Interviewer: A phenylalanine in a loop marks this site on YabA, the replication initiation control protein of Listeria monocytogenes serovar 1/2a.

The target is: MDKKAIFDSVSNMEEQIGELYQQLGDLKTNLGEMLEENNRLNLENEHLRRRLSLTDEATPEPKAETEAEHGVMAPNRKEAMQQMIELGEGYDNLVQLYKEGFHVCNVHFGSPRGNDEDCLFCLSLLNKK

The starting minibinder, of 67 residues, is: SMSPLEAMQLLSDLFLAFASSRSPAARRRAGRRFRRAMRDVRREFPDPSPDLERLRAALARRMRGMQ

Predicted starting complex, target first:
């Protein structure tokens, strides 16, 4: 086993993580804009569907908007993992999933880890508490 | 028809929805969706790959421990 080759591989992964963080920042900006537009479209769809399904005009508009809550869609993986960690119970479950050979990072959640190799993204998540 | 990878992604996403639920009602809804997806996956893959079966079993164990 060549210790220098292993060390160089780890150093290269650190550089790749830095590049991924930059790309992630750009993606988050674009996603934020898309999520805002998605939310606007969902509200418009709810209003249109209410108008199509109702024949009188007495229906209160604000209540229908309240019922079209943000929880209709499954949360993205980042938000879901943050909420699991905040709940405390979720952290232990993430640790157990990782020990069973699965990724728990945002990018690869649920995917098997090859040959039980460590994933720096998963370990970073689990070490933050 | 659904691929094994798509099945694994579906179960993972539904588990995250369950585990991140803040209210008992939302958690019960997410749990029902997960169990429904489990039935659909079993019907689609009666002899599942080892990775799919390992993931399914691991997620089911985690959900049981969270109830």
């Amino acid at each position: 086993m060549d210790k220098k080759a292993i060390f160089d591989s780890v150093s290269n992964m650190e550089e790749q993580i830095g590049e991924l963080y930059q790309q992630l920042g750009d993606l988050k900006t674009n996603l934020g804009e898309m999520l805002e537009e998605n939310n606007r479209l969902n509200l418009e769809n709810e209003h249109l569907r209410r108008r199509l399904s109702l024949t009188d005009e007495a229906t209160p508009e604000p209540k229908a908007e309240t019922e079209a809550e943000h929880g209709v869609m499954a949360p993205n993986r980042k938000e879901a993992m943050q909420q699991m960690i905040e709940l405390g119970e979720g952290y232990d479950n993430l640790v157990q999933l990782y020990k069973e050979g699965f990724h728990v990072c945002n990018v690869h959640f649920g995917s098997p880890r090859g040959n039980d190799e460590d994933c720096l993204f998963c370990l970073s998540l689990l070490n933050k508490k | 028809s659904m691929s094994p990878l798509e099945a694994m992604q579906l179960l993972s996403d539904l588990f995250l929805a369950f585990a991140s639920s803040r209210s008992p009602a939302a958690r019960r809804r997410a749990g029902r969706r997960f169990r429904r997806a489990m039935r659909d996956v079993r019907r689609e893959f009666p002899d599942p790959s080892p990775d799919l079966e390992r993931l399914r079993a691991a997620l089911a164990r985690r959900m049981r421990g969270m109830q």

How do they meet?

Designer: Binder helix 1 covers that residue, target Phe109, along with target Ala80 and Met84, while helix 3 lies against target Leu97, Glu100 and Phe102. All structures and binding effects here are computed, not measured.

Interviewer: Take the binder edits Leu10Tyr and Ser12Ala, in helix 1. Leu10 has no steady partner, and Ser12 touches target Phe109.

Designer: This variant is predicted to strengthen binding and becomes the baseline. Ala12 keeps Phe109, Tyr10 stays free, and the binder shifts so that its Gln9 hydrogen-bonds to target Ser111. Alanine may suit the aromatic ring better than a hydroxyl, though either edit could be responsible.

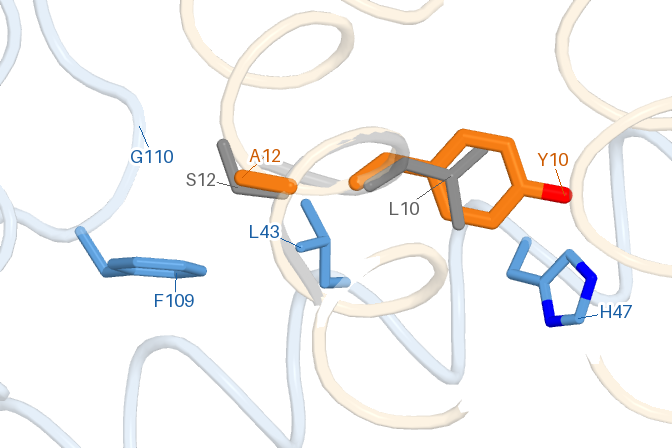
Ser12Ala and Leu10Tyr, old side chains gray and new ones orange, with target Leu43, His47, Phe109 and Gly110 in blue. Dashes in these pictures mark polar contacts in a single prediction; the text goes by what most predictions agree on, which may be fewer bonds.

Interviewer: What about Ser20Ala and Arg62Phe? Ser20 touches target Ala80 and Gln83; Arg62, in helix 3, meets target Asn93 and Gln96.

Designer: The pair is predicted to be neutral, so the baseline stands. Ala20 keeps only Ala80. Phe62 adds target Leu97 while binder Leu59 loses it, perhaps an even trade.

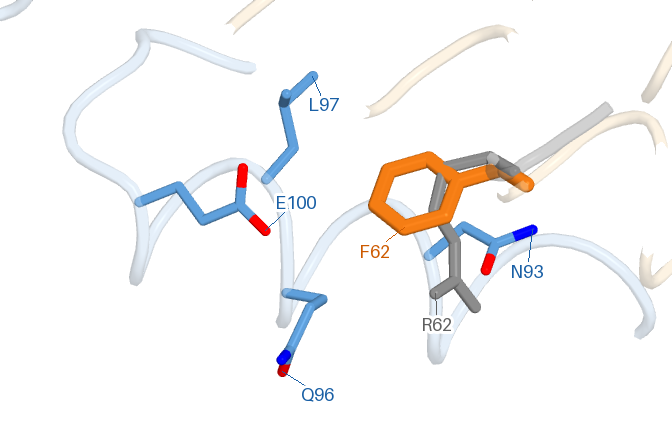
Arg62Phe with target Asn93, Gln96, Leu97 and Glu100.

Interviewer: And Ser20Ala with Leu55Ala? Leu55, in helix 3, rests against target Phe102 and Gly110.

Designer: That is predicted to weaken binding greatly, leaving no reliable placement. Since Ser20Ala appears in a neutral variant, the likelier cause is losing leucine's nonpolar cover over Phe102.

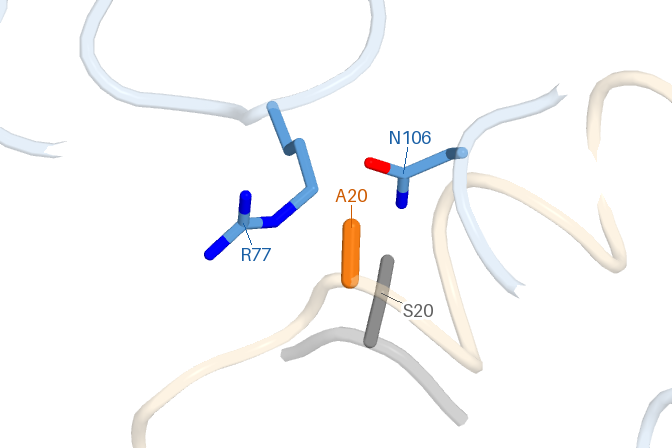
Ser20Ala with target Arg77 and Asn106.

Interviewer: Asp51Ile and Ala58His? In helix 3, Asp51 touches target Pro112, and Ala58 grazes target Leu97 and Glu100.

Designer: They are predicted to be strongly deleterious. The modelled complex is too uncertain for contacts to explain why.

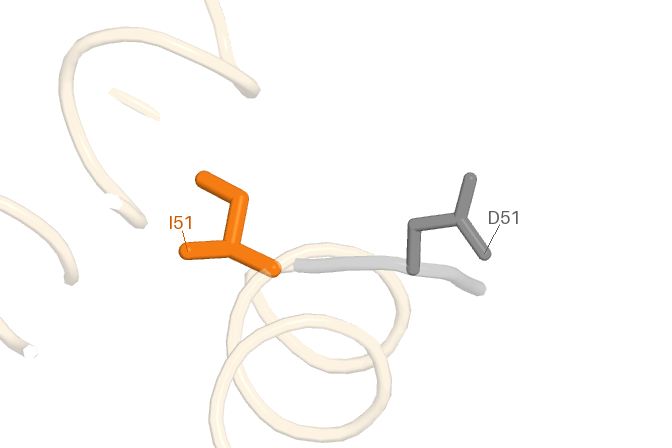
Asp51Ile, with no target residue close enough to draw.

Interviewer: Consider Leu16Asp and Ser20Trp. Leu16 sits among target Arg77, Ala80, Met81, Met84 and Phe109, with Ser20 beside Ala80.

Designer: Binding is predicted to weaken sharply, and no dependable pose emerges. Burying a carboxylate in that largely nonpolar patch is probably costly, and tryptophan may add crowding.

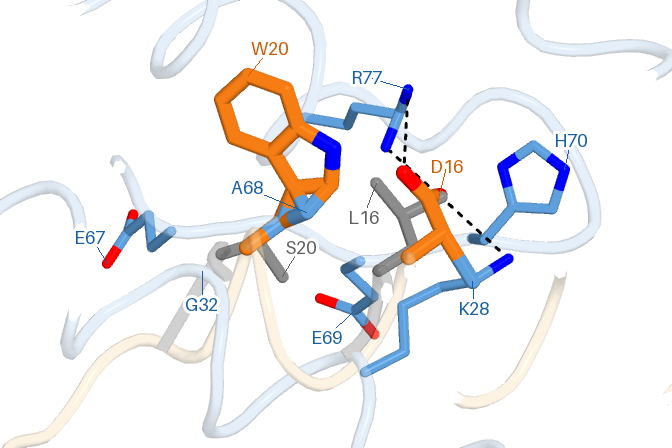
Ser20Trp and Leu16Asp with target residues including Glu69, His70 and Arg77.

Interviewer: Phe15Trp with Arg62Phe? Phe15, in helix 1, touches target Met84, and Arg62 still meets target Asn93 and Gln96.

Designer: This variant is predicted to strengthen binding greatly, and both edits enter the baseline. Trp15 spans target Met84, Asn93, Leu94 and Phe109, while Phe62 adds target Leu97. The larger indole plausibly fills space between the target's helices. The earlier neutral variant with Arg62Phe points toward tryptophan, but the two may cooperate.

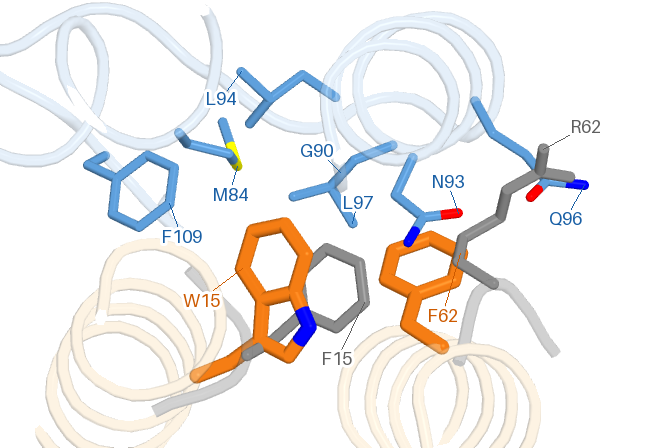
Arg62Phe and Phe15Trp with target Met84, Asn93, Leu94, Gln96, Leu97 and Phe109.

Interviewer: Suppose Leu5Glu accompanies Phe62Arg. Leu5, early in helix 1, touches target Ser111; Phe62 covers target Asn93, Gln96 and Leu97.

Designer: The combination is predicted to be highly deleterious. Arg62 keeps those partners and hydrogen-bonds to Asn93, but Glu5 loses Ser111, as does binder Gln9. Losing hold of that loop may matter, though the edits aren't separated.

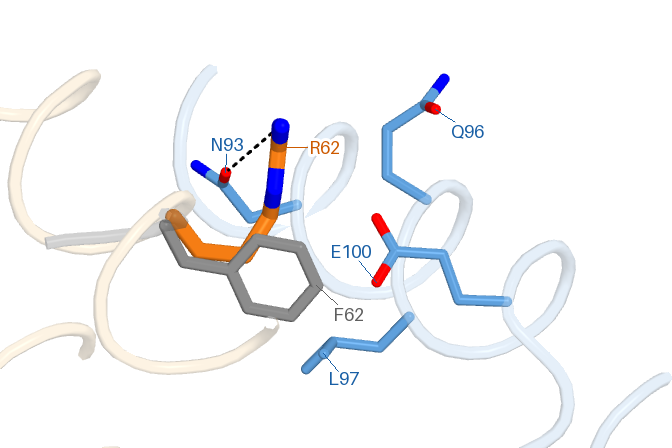
Phe62Arg with target Asn93, Gln96, Leu97 and Glu100.

Interviewer: Asp13Ser, Ser20Val and Asp51Trp? Asp13 forms a salt bridge with target Arg77, while Ser20 and Asp51 touch target Ala80 and Pro112, respectively.

Designer: Together they are predicted to weaken binding severely, with no convincing arrangement. Removing the charge pair could contribute, as could either bulkier side chain.

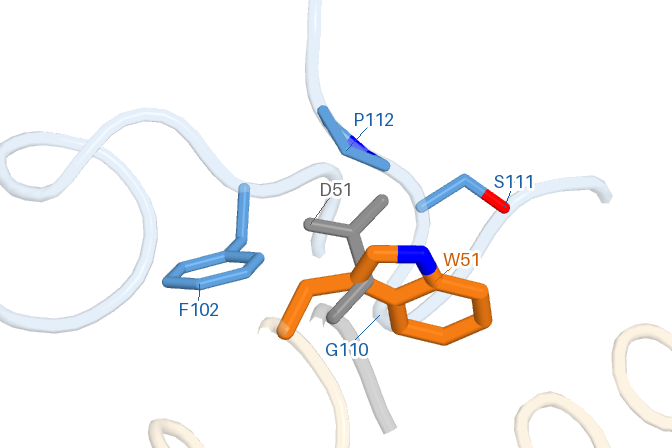
Asp51Trp with target Phe102, Gly110, Ser111 and Pro112.

Interviewer: How about Ser20Phe and Arg27His? Ser20 meets target Ala80, and Arg27, in helix 2, pairs with target Glu89.

Designer: These are predicted to be strongly deleterious. Phe20 adds target Ala74, Pro75 and Gln83, but His27 loses the salt bridge, and binder Arg22 loses another with target Glu86. The extra packing apparently cannot compensate.

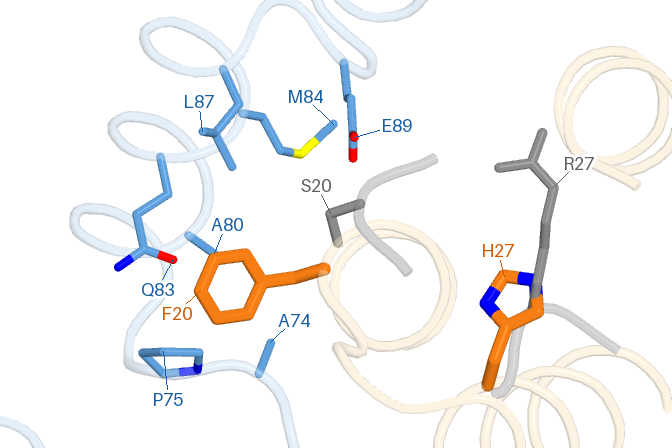
Ser20Phe and Arg27His with target Ala74, Pro75, Ala80, Gln83 and Glu89.

Interviewer: Ala12Val and Phe62Ser? Ala12 faces target Phe109, and Phe62 lies across target Asn93, Gln96 and Leu97.

Designer: They are predicted to weaken binding greatly, leaving the binder's position uncertain. Branched valine may crowd Phe109, and serine probably cannot replace the ring's broad surface.

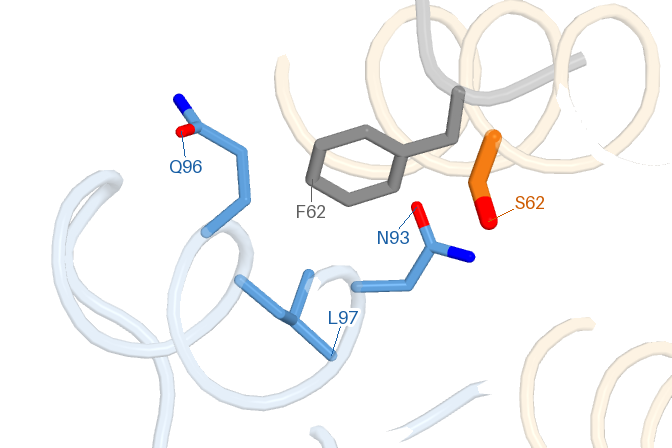
Phe62Ser with target Asn93, Gln96 and Leu97.

Interviewer: What of Asp13Pro and Ala17Glu, in helix 1? Asp13 pairs with target Arg77; Ala17 has no steady partner.

Designer: This variant is predicted to be severely deleterious and has no trustworthy pose. Proline removes the charge and, lacking a backbone amide hydrogen, may distort the helix. Glutamate's share is unknown.

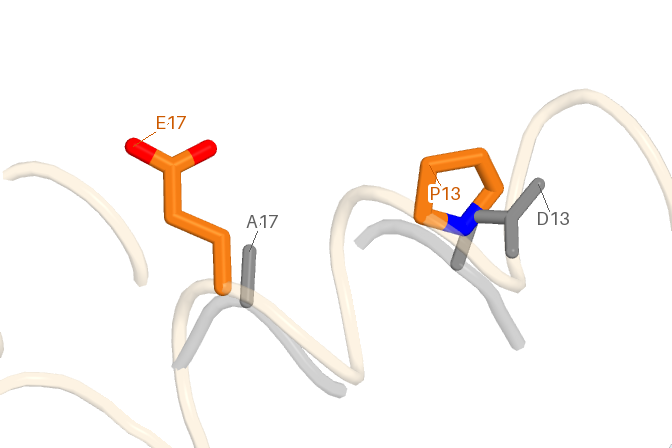
Asp13Pro and Ala17Glu, with no target residue within drawing range.

Interviewer: Ala17Tyr, Ser20Ala and Ser21Ala? Ala17 is free, Ser20 touches target Ala80, and Ser21, in the following loop, brushes target Leu87.

Designer: The trio is predicted to strengthen binding slightly and is carried forward. Tyr17 and Ala20 both meet Ala80, Ala20 makes a backbone hydrogen bond to target Gln83, and Ala21 still only brushes Leu87. Added cover around Ala80 may explain the gain.

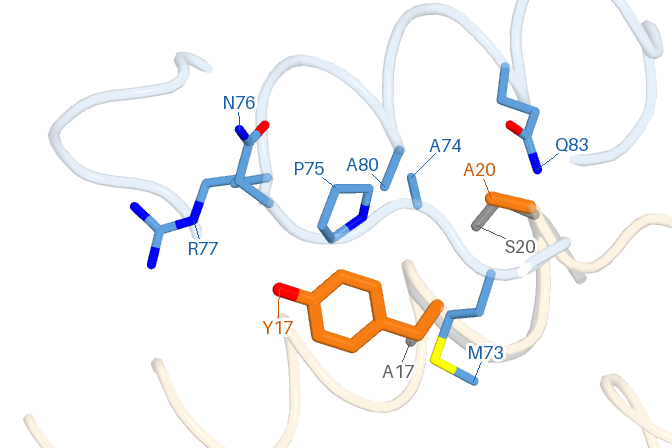
Ser20Ala and Ala17Tyr with target Pro75, Arg77, Ala80 and Gln83.

Interviewer: Met2Thr, Val41Trp and Arg61Asn? Only Arg61, in helix 3, has a steady contact, a salt bridge with target Glu100.

Designer: Binding is predicted to weaken sharply, without a reliable placement. Short, neutral asparagine cannot keep that bridge, a plausible cause, although tryptophan could also disturb binder helix 2.

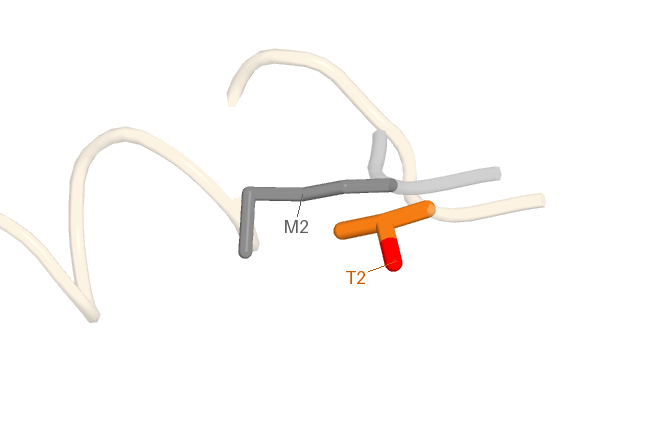
Met2Thr, with no target residue near enough to show.

Interviewer: Pro4Ala in helix 1 and Phe45His in a loop? Neither original residue holds the target.

Designer: They are predicted to be neutral and aren't kept. Neither replacement engages the target, and new contacts elsewhere, including binder Tyr10 with target Glu44, bring no evident benefit.

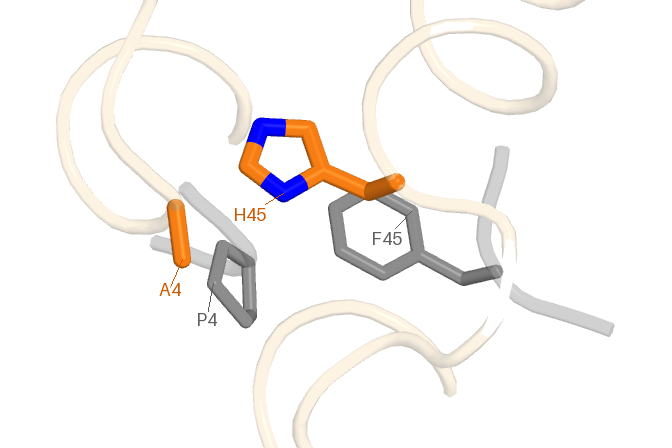
Pro4Ala and Phe45His, with no target residue close enough to draw.

Interviewer: Ala57Arg and Met63Tyr? These helix 3 positions also lack steady target contacts.

Designer: The pair is predicted to be slightly beneficial and joins the baseline. The pose shifts, but neither residue gains a partner, so contacts don't explain it.

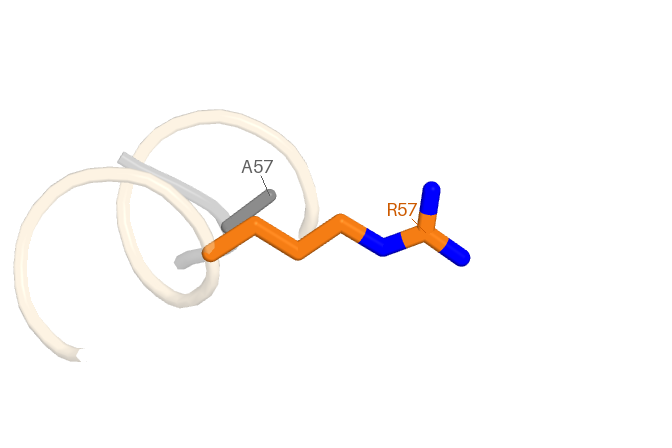
Ala57Arg, with no target residue within drawing range.

Interviewer: Gln9Tyr and Ala12Asp? Gln9 hydrogen-bonds to target Ser111, and Ala12 touches target Phe109.

Designer: That is predicted to weaken binding greatly, with no clear docking position. A charge against the aromatic ring is probably unfavorable, and replacing glutamine may cost something too.

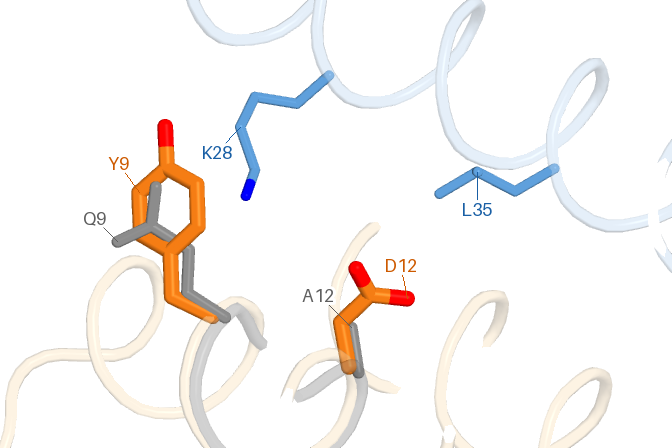
Gln9Tyr and Ala12Asp with target Lys28 and Leu35.

Interviewer: And Gln9Tyr with Ala58Arg, where alanine only skims target Leu97 and Glu100?

Designer: This is also predicted to be strongly deleterious. Tyr9 touches target His108, Phe109 and Ser111, but hydrogen-bonds to target Glu36 instead. Arg58 forms a salt bridge with Glu100, while binder Arg54 and Arg61 lose their bonds to it. The new arginine may displace established partners, though Gln9Tyr is common to both variants.

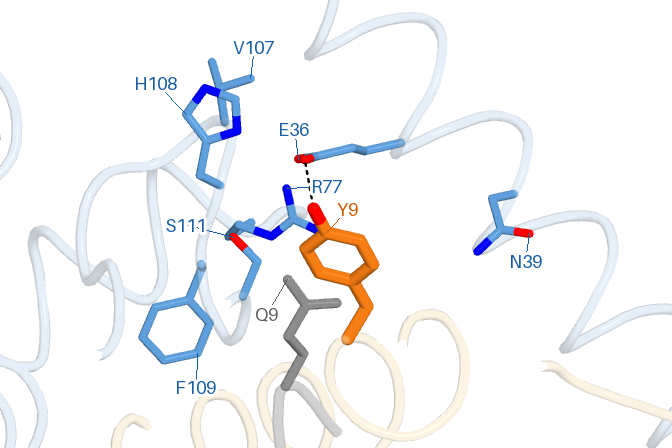
Gln9Tyr with target Glu36, His108, Phe109 and Ser111.

Interviewer: Glu6Asp and Tyr17Phe, in helix 1? Glu6 has no steady partner, and Tyr17 leans on target Ala80.

Designer: The variant is predicted to be neutral, leaving the baseline unchanged. Asp6 stays free and Phe17 keeps Ala80, suggesting that tyrosine's hydroxyl is dispensable.

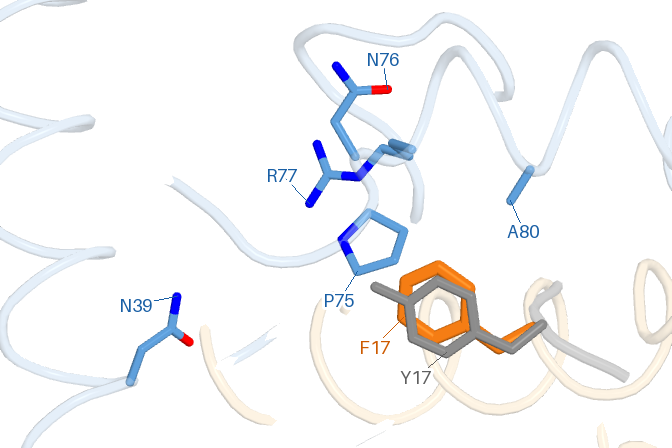
Tyr17Phe with target Pro75, Asn76, Arg77 and Ala80.

Interviewer: Tyr17Glu, Ala20Ser and Asp51Ser? Tyr17 and Ala20 share target Ala80, and Asp51 touches target Pro112.

Designer: They are predicted to weaken binding. Ser20 keeps Ala80, but Glu17 loses it, and Ser51 only grazes target Phe102 and Pro112. Thinner packing at both patches is a likely reason.

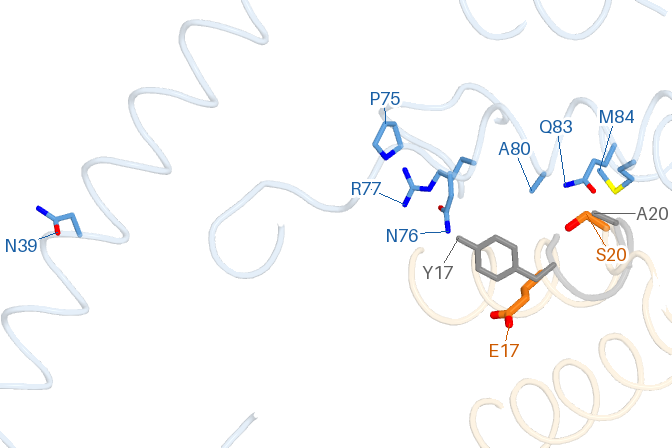
Ala20Ser and Tyr17Glu with target Arg77, Ala80, Gln83 and Met84.

Interviewer: Which design comes out best?

Designer: The baseline carrying Leu10Tyr, Ser12Ala, Phe15Trp, Ala17Tyr, Ser20Ala, Ser21Ala, Ala57Arg, Arg62Phe and Met63Tyr. Together these are predicted to strengthen binding greatly over the start, with a confidently modelled interface.

Its sequence is: SMSPLEAMQYLADLWLYFAAARSPAARRRAGRRFRRAMRDVRREFPDPSPDLERLRRALARFYRGMQ

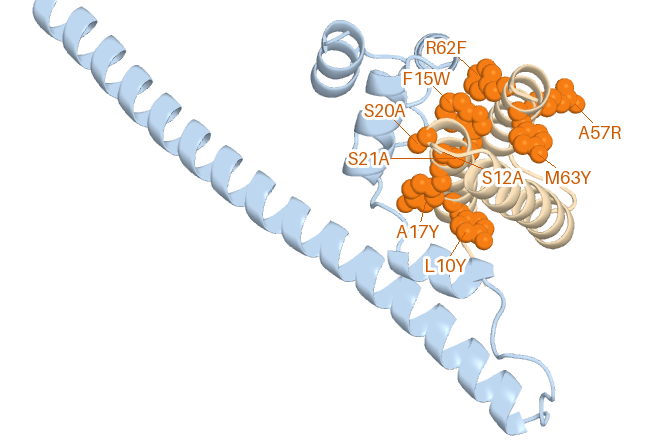
The final complex, with the target pale blue, the binder pale orange and side chains that differ from the start as orange spheres.

Interviewer: So what does this target want from a binder?

Designer: The predictions favor a nonpolar core: binder Trp15 and Leu16 over target Met84 and Phe109, with small Ala12 alongside, and binder Leu55 and Phe62 against target Phe102 and Leu97, respectively. Near target Ala80, they lean toward an aromatic ring at binder position 17 and a small residue at 20.

Around that core, they favor keeping binder Gln9 with target Ser111, binder Asp51 with target Pro112, and the salt bridges from binder Asp13, Arg27 and Arg61 to target Arg77, Glu89 and Glu100, respectively. They argue against charges in the core, proline midway along helix 1, bulk at position 20, and trading established polar bonds for extra contacts. Because every variant combines edits, each single-position preference remains an inference.